Biochemist: What surface does this nanobody cover on archaeal large ribosomal subunit protein eL18?

The target is: MSKKNPRIRKLVKKLKQKSHQEGTKIWKDIAERLEKPRSNYSEVNISKINRHVKEGEDIIVPGKVLGSGRLEKPVNIAALDFSDTAITKIKQADGEHLSIEELIQKNPKGSGITIIG

The starting binder is: EVQLVESGGGLVQPGGSLRLSCAASGFDVSYYLVAWFRQAPGKEREGVSGINSKYGSTYYADSVKGRFTISSDNAKNTVYLQMNSLRPEDTAVYYCARESRLGGDGIPLELYAYWGKGTLVTVSS

Predicted starting complex, target first:
């Protein structure tokens, strides 16, 4: 039996509240993924992100971003965690890494966000 | 290659209006923070107004609030600055700029790395 990290519980509550406030599904979708056991959380390499995004997009990985591959365009990437190599590559591509909480604040309506993972 | 080309500057009397245009290429204005700056002779370059169409955010210097309106036409990849009720102190070269890294907020000079050549606005009797 596993207990959710208090940060994750708080984040799930915030996501559900934001989804209701804005009338959008994306935050609820992320919250439901994060209610699953940690073994179901995504682990996504930079190479997968590079293949699936357009320059300038906001993306969410419901899990951890790993540093394998190249990132050739600036994107804002929100996740629960990042490897040090992933952070470096995102910065080198003139993008930004964010917590999911930070992305909620920046883009509360969830417009144009792509989920990868 | 990122390029920004300003137009619409000129000579106008106090109280008059001008609309500046910033035609962008090499990036999509709908995803980036784009801003207008100005530099009067002997002064530091200062932020005037900015727009981030992705988030629907606009920014204005206190000195221009209520008189200037920033907007974008994403289909034309162009950002506009409508300048009304112009004053002699608005006289400056106006520059269009794009943020250096994705995700900036506001109009601090240090956030911007891609610049146009500028367009001169002169407000004089």
């Amino acid at each position: 039996m596993s207990k959710k990290n208090p940060r994750i519980r708080k984040l799930v509550k915030k996501l559900k509240q934001k989804s209701h406030q804005e009338g959008t599904k994306i935050w609820k979708d992320i919250a439901e993924r994060l209610e699953k056991p940690r073994s179901n959380y995504s682990e996504v390499n930079i190479s997968k992100i590079n293949r699936h995004v357009k320059e300038g997009e906001d993306i969410i990985v419901p899990g951890k971003v790993l540093g394998s591959g190249r990132l050739e365009k600036p994107v804002n990437i929100a996740a629960l965690d990042f490897s040090d190599t992933a952070i470096t590559k995102i910065k080198q591509a003139d993008g930004e890494h964010l917590s999911i909480e930070e992305l909620i604040q920046k883009n509360p309506k969830g417009s144009g966000i792509t989920i990868i993972g | 290659e990122v390029q920004l080309v300003e137009s619409g500057g000129g000579l106008v009397q106090p109280g008059g209006s001008l609309r500046l245009s910033c035609a962008a290429s090499g990036f999509d204005v709908s995803y980036y923070l784009v801003a207008w700056f100005r530099q009067a002779p002997g002064k530091e370059r200062e932020g005037v107004s900015g727009i981030n169409s992705k988030y629907g955010s606009t920014y204005y210097a206190d000195s221009v609030k209520g008189r200037f309106t920033i907007s974008s036409d994403n289909a034309k990849n162009t950002v506009y600055l409508q300048m009304n009720s112009l004053r002699p102190e608005d006289t400056a070269v106006y520059y269009c700029a794009r943020e250096s890294r994705l995700g900036g907020d506001g109009i601090p000079l240090e956030l911007y790395a891609y610049w146009g050549k500028g367009t001169l606005v002169t407000v004089s009797s």

Structural biologist: A largely polar patch, spanning the target's Glu55 to Asp58, Pro74 to Asn76, the Asp94 loop and helical Lys106. Numbering runs sequentially along each chain. All structures and binding changes here are computed predictions, not measurements.

Biochemist: Round one makes Y31L, N52L and S100K. Binder Tyr31 rests on target Gly56, Ser100 grazes target Asp94, and Asn52 has no steady partner. Improvement or regression?

Structural biologist: A predicted improvement, so this becomes the template for further edits. Leu31 skims target Glu55 and Gly56, Lys100 still grazes Asp94, and binder Asp105 loses its salt bridge to target Lys106. These contacts don't explain the gain.

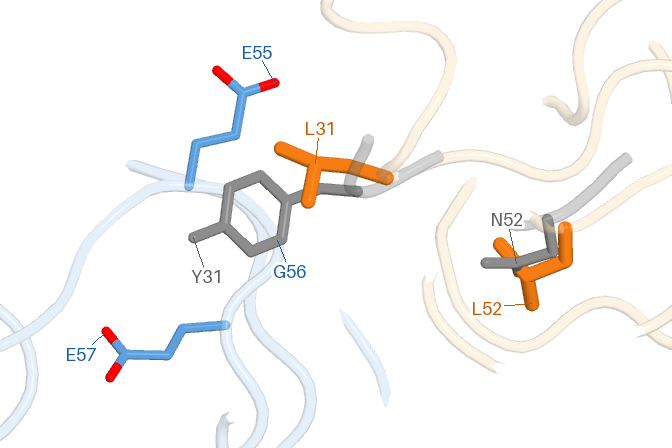
Y31L and N52L by target Glu55, Gly56 and Glu57, with old side chains gray, new ones orange and target residues blue. These views use one predicted model apiece and draw its polar contacts as dashes; the text follows the consensus of the predictions, so the two can differ.

Biochemist: Next come Y55K, R101H and L102Y. Binder Tyr55 and Arg101 hydrogen-bond to target Asp58 and the Lys91 backbone, respectively; Leu102 nestles against target Pro74 and Val75. Is predicted binding better?

Structural biologist: No, it's predicted to be far worse, with no reliable docking. Lost hydrogen bonds or crowding by the larger Tyr102 could be responsible.

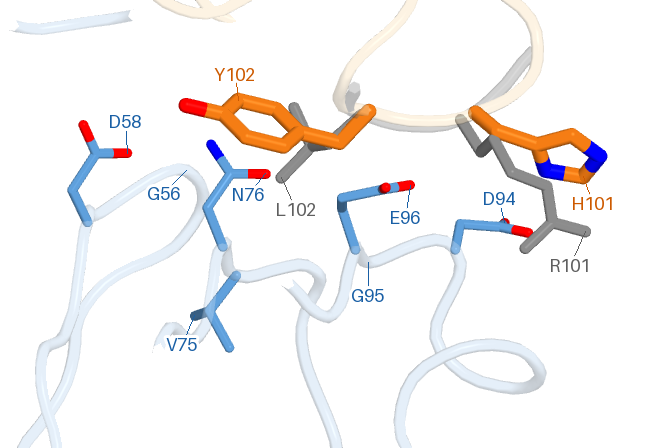
L102Y and R101H on the template's pose, near target Val75, Asn76 and Asp94.

Biochemist: Do Y32R, Y55V and R101I make a better or worse binder, by prediction? Binder Tyr32 hydrogen-bonds to target Glu55, while Tyr55 and Arg101 lean on target Asp58 and Asp94.

Structural biologist: A much worse one in the model, which can't place it confidently. Valine and isoleucine side chains cannot hydrogen-bond, which may matter on this polar surface.

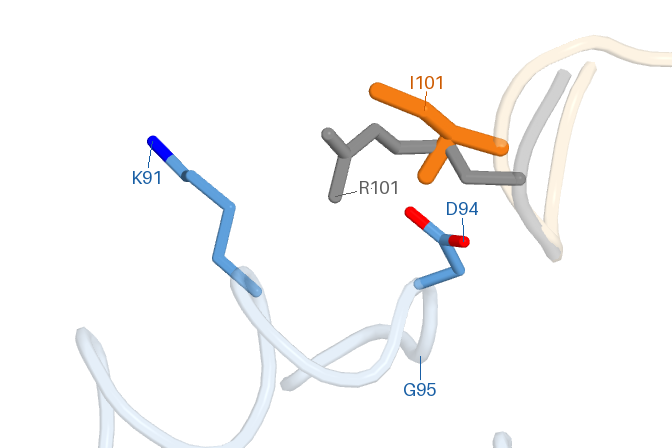
R101I on the template's pose, near target Lys91, Asp94 and Gly95.

Biochemist: Take Y32E, K54R and G103F. Tyr32 bonds to target Glu55, Lys54 pairs with target Asp58, and Gly103's backbone bonds to target Lys106. Is the binder expected to hold on more tightly?

Structural biologist: Seemingly not; its predicted grip loosens greatly, leaving its position uncertain. Glu32 may repel target Glu55, and phenylalanine may not fit where glycine does.

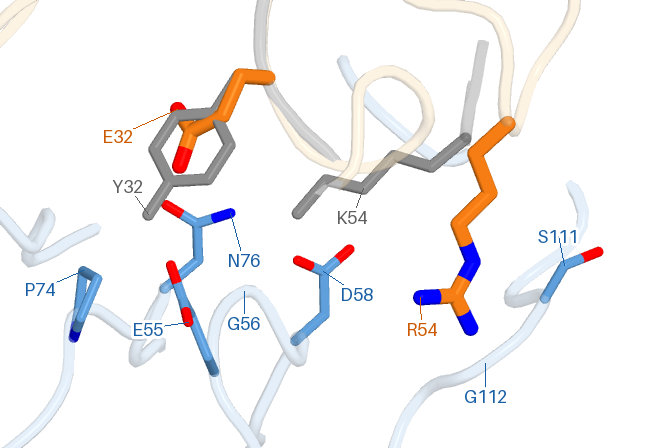
K54R and Y32E on the template's pose, near target Glu55, Gly56 and Asp58.

Biochemist: Y32D, K54G and R101T replace the partners of target Glu55, Asp58 and Asp94. True or false: predicted binding changes very little.

Structural biologist: False; computed binding deteriorates sharply, and no clear arrangement emerges. Removing two positive charges and adding a negative one probably suits this acidic patch poorly.

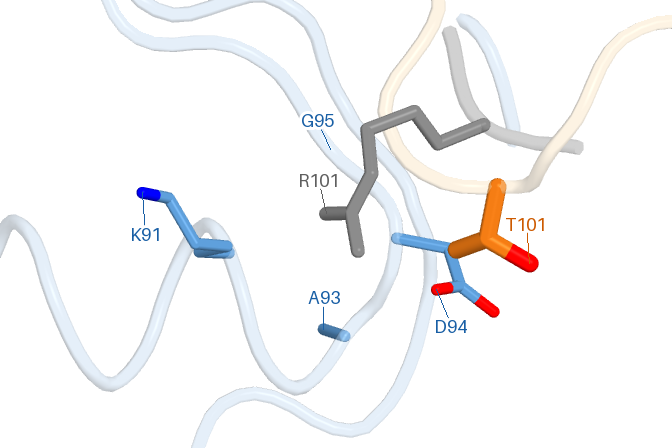
R101T on the template's pose, near target Lys91 and Asp94.

Biochemist: What's the likely effect of L31W, Y32K and L102T? Binder Leu31 brushes target Gly56, Tyr32 bonds to target Glu55, and Leu102 lies against target Pro74 and Val75.

Structural biologist: A large predicted loss, without a dependable pose. Threonine offers less nonpolar surface than leucine, though either CDR1 edit could also contribute.

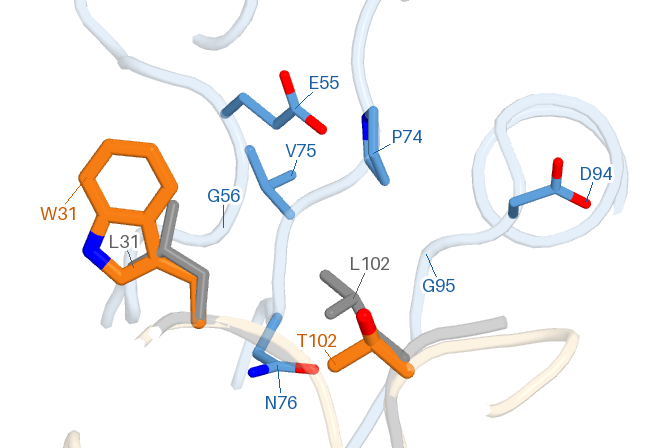
L102T and L31W on the template's pose, near target Gly56, Pro74 and Val75.

Biochemist: Round seven brings Y32F, Y55D and G103M, where the old residues hydrogen-bond to target Glu55, Asp58 and Lys106, respectively. Improvement or regression?

Structural biologist: A steep predicted regression, with the docking unresolved. Phe32 lacks the bonding hydroxyl, and binder Asp55 would face a like charge in target Asp58; either might hurt.

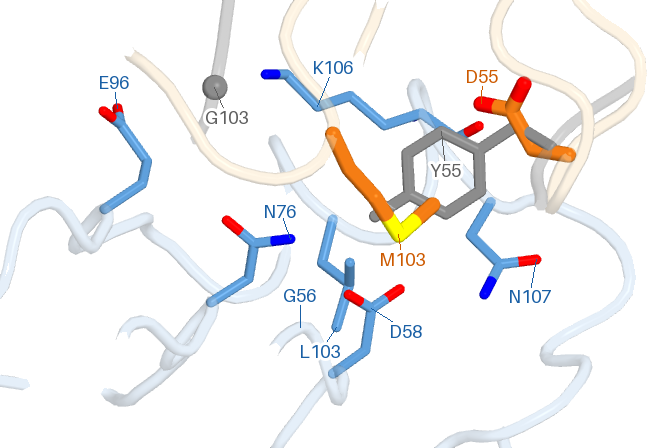
Y55D and G103M on the template's pose, near target Asp58, Lys106 and Asn107.

Biochemist: Is modelled binding better with Y55F, L102D and G103D? Binder Tyr55 bonds to target Asp58, Leu102 covers target Pro74 and Val75, and Gly103 meets target Lys106.

Structural biologist: No, far worse by prediction, and no convincing complex forms. Aspartate at 102 would put charge against nonpolar groups, plausibly compounding the loss of Tyr55's hydroxyl.

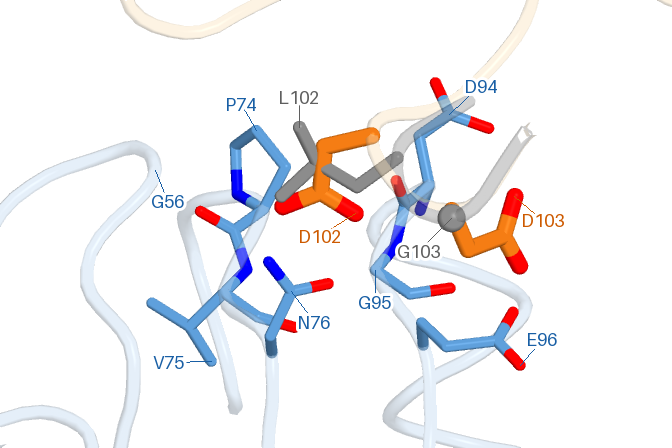
L102D and G103D on the template's pose, near target Pro74, Val75 and Asp94.

Biochemist: E99T, G104L and D105E alter CDR3 residues with no steady target contact in the template. Is a better or worse binder predicted?

Structural biologist: A better one, as modelled, and the new template. Glu105 forms a salt bridge with target Lys106, perhaps because glutamate reaches farther than aspartate. Thr99 and Leu104 make no lasting contact, but may still contribute.

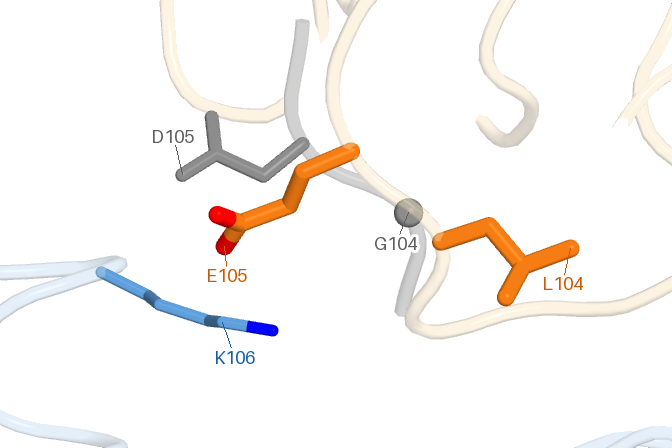
D105E and G104L with target Lys106.

Biochemist: Do L31D, L104V and L111D tighten the predicted hold? Of these binder leucines, only Leu31 touches the target, lightly, at Glu55 and Gly56.

Structural biologist: Seemingly not; the modelled hold is much weaker and the placement unreliable. Asp31 could repel target Glu55, while the other edits might disturb CDR3's shape.

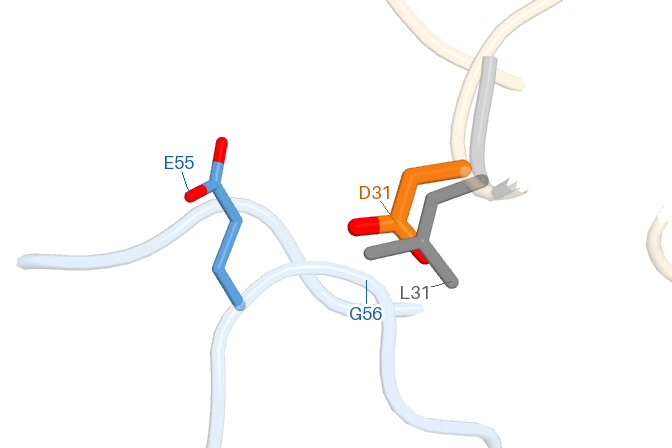
L31D on the template's pose, near target Glu55 and Gly56.

Biochemist: Now L31Y, K100S and E110S. Binder Leu31 skims target Gly56, Lys100 grazes target Asp94, and Glu110 has no steady partner. True or false: little changes.

Structural biologist: False; predicted binding falls heavily, with no trustworthy pose. Two edits merely restore starting residues, and such light contacts don't explain the drop.

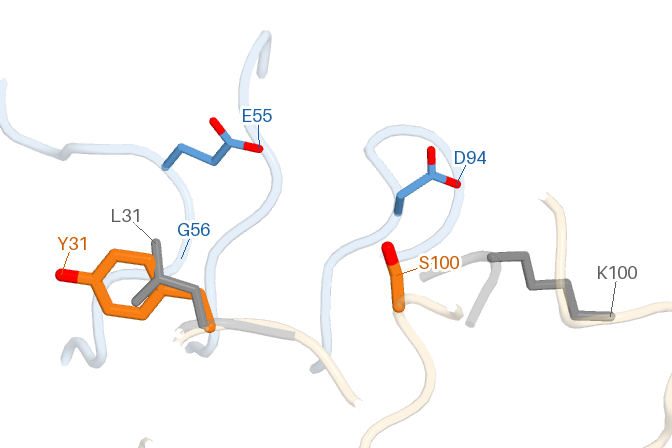
K100S and L31Y on the template's pose, near target Glu55, Gly56 and Asp94.

Biochemist: What should I expect from S57I in CDR2, with I107L and L109P in CDR3? None of the old residues steadily touches the target.

Structural biologist: A predicted gain, making this the template. The new residues also lack steady contacts, but binder Leu31 settles against target Glu55 and Gly56, while Arg101 nears the like-charged target Lys91. The benefit may be indirect, perhaps through proline restricting the loop.

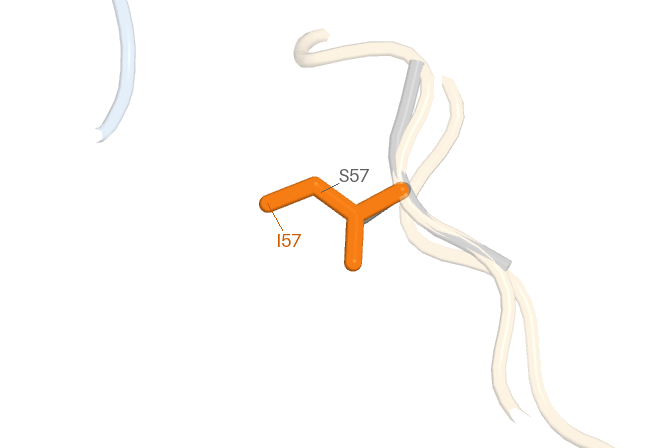
S57I, with no target residue close enough to draw.

Biochemist: Round thirteen makes L31F, K100Q and L102V. Binder Leu31 rests on target Glu55 and Gly56, Lys100 grazes target Asp94, and Leu102 contacts target Pro74, Val75 and Gly95. Improvement or regression?

Structural biologist: A large predicted regression. Yet Phe31 and Gln100 keep the same partners, and Val102 retains its neighbours and a backbone bond to target Asp94, adding target Asn76. The contacts leave this loss unexplained.

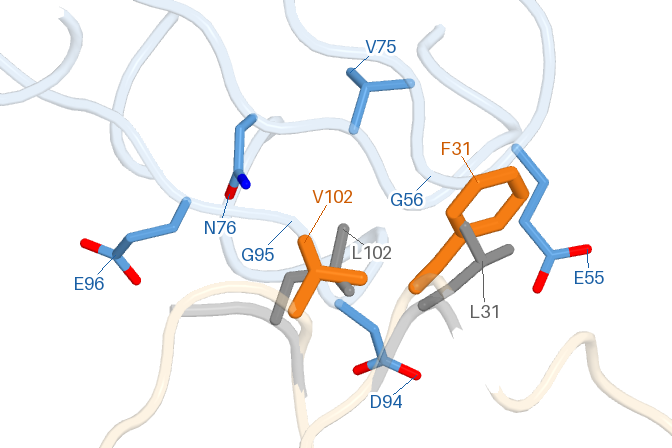
L102V and L31F by target Glu55, Gly56, Val75 and Asp94.

Biochemist: Is it predicted to bind better with L31D, T99E and E105T? Binder Leu31 lies against target Glu55, Thr99 has no steady partner, and Glu105 pairs with target Lys106.

Structural biologist: No, the prediction is far worse, with no settled docking. Threonine cannot keep that salt bridge, and Asp31 may again repel target Glu55.

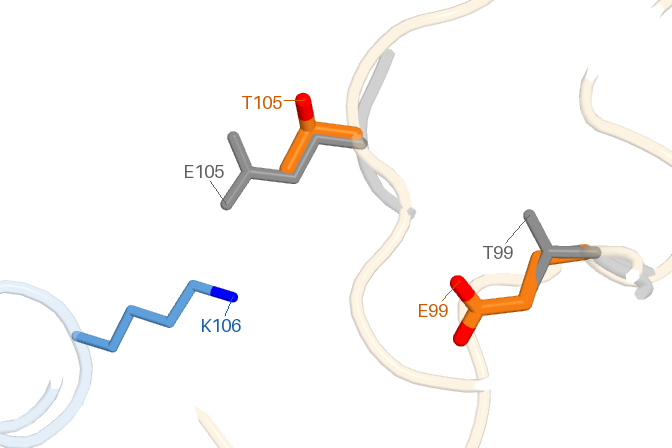
E105T and T99E on the template's pose, with target Lys106.

Biochemist: Consider L31I, K100A and G103N. Leu31 rests on target Glu55 and Gly56, Lys100 brushes target Asp94, and Gly103 skims target Glu96 and Lys106. Better or worse?

Structural biologist: Much worse, the model predicts. Ile31 and Ala100 keep those contacts, while Asn103 hydrogen-bonds to target Asn76 and presses on target Glu96 and Lys106. Added contacts don't account for a loss; possibly the loop needs glycine's flexibility.

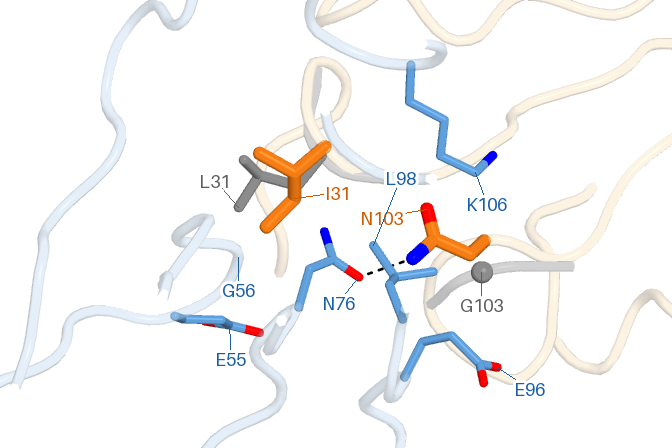
G103N and L31I by target Glu55, Asn76, Glu96 and Lys106.

Biochemist: Y32K, K54R and L102K replace the partners of target Glu55, Asp58 and Val75, respectively. Is the modelled grip tighter?

Structural biologist: Seemingly not; it's predicted to be far looser, with no credible placement. Arginine preserves position 54's charge, but Lys102 would bring charge onto a nonpolar spot, a likely cost alongside losing Tyr32.

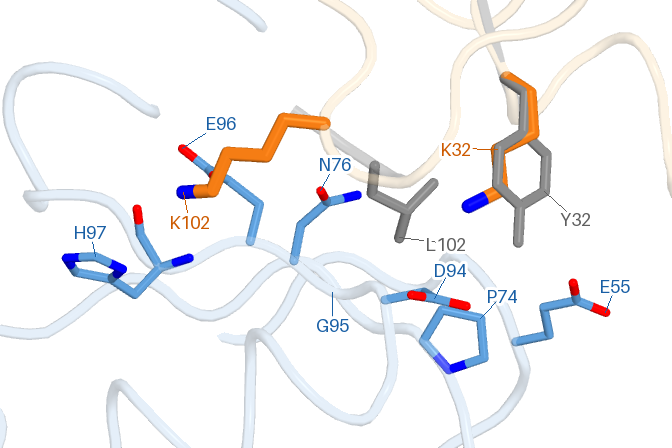
L102K and Y32K on the template's pose, near target Glu55, Pro74 and Asp94.

Biochemist: Which design comes out best overall?

Structural biologist: Round twelve's, predicted to bind far better than the start, with a confidently modelled interface. It carries Y31L, N52L, S57I, E99T, S100K, G104L, D105E, I107L and L109P.

Its sequence is: EVQLVESGGGLVQPGGSLRLSCAASGFDVSLYLVAWFRQAPGKEREGVSGILSKYGITYYADSVKGRFTISSDNAKNTVYLQMNSLRPEDTAVYYCARTKRLGLEGLPPELYAYWGKGTLVTVSS

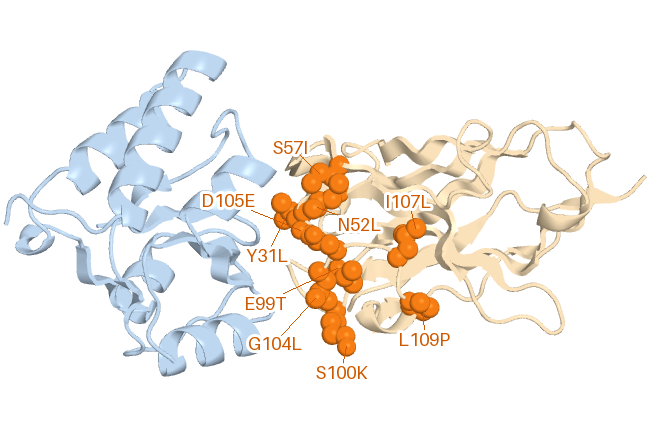
The whole final complex, with the target pale blue, the binder pale orange and side chains that differ from the start as orange spheres.

Biochemist: So what does this target want from a binder?

Structural biologist: The predictions favor tyrosines at binder positions 32 and 55, hydrogen-bonding to target Glu55 and Asp58. They favor complementary charges too: binder Lys54, Arg101 and Glu105 pair with target Asp58, Glu96 and Lys106, respectively. Leucine suits position 102, against target Pro74 and Val75, and position 31, against target Glu55 and Gly56, with glycine kept at binder 103.

They disfavor variants with acids at binder 31, 32 or 55, polar or charged side chains at 102, or larger residues at 103. Because the edits come in threes, each single-position preference remains an inference.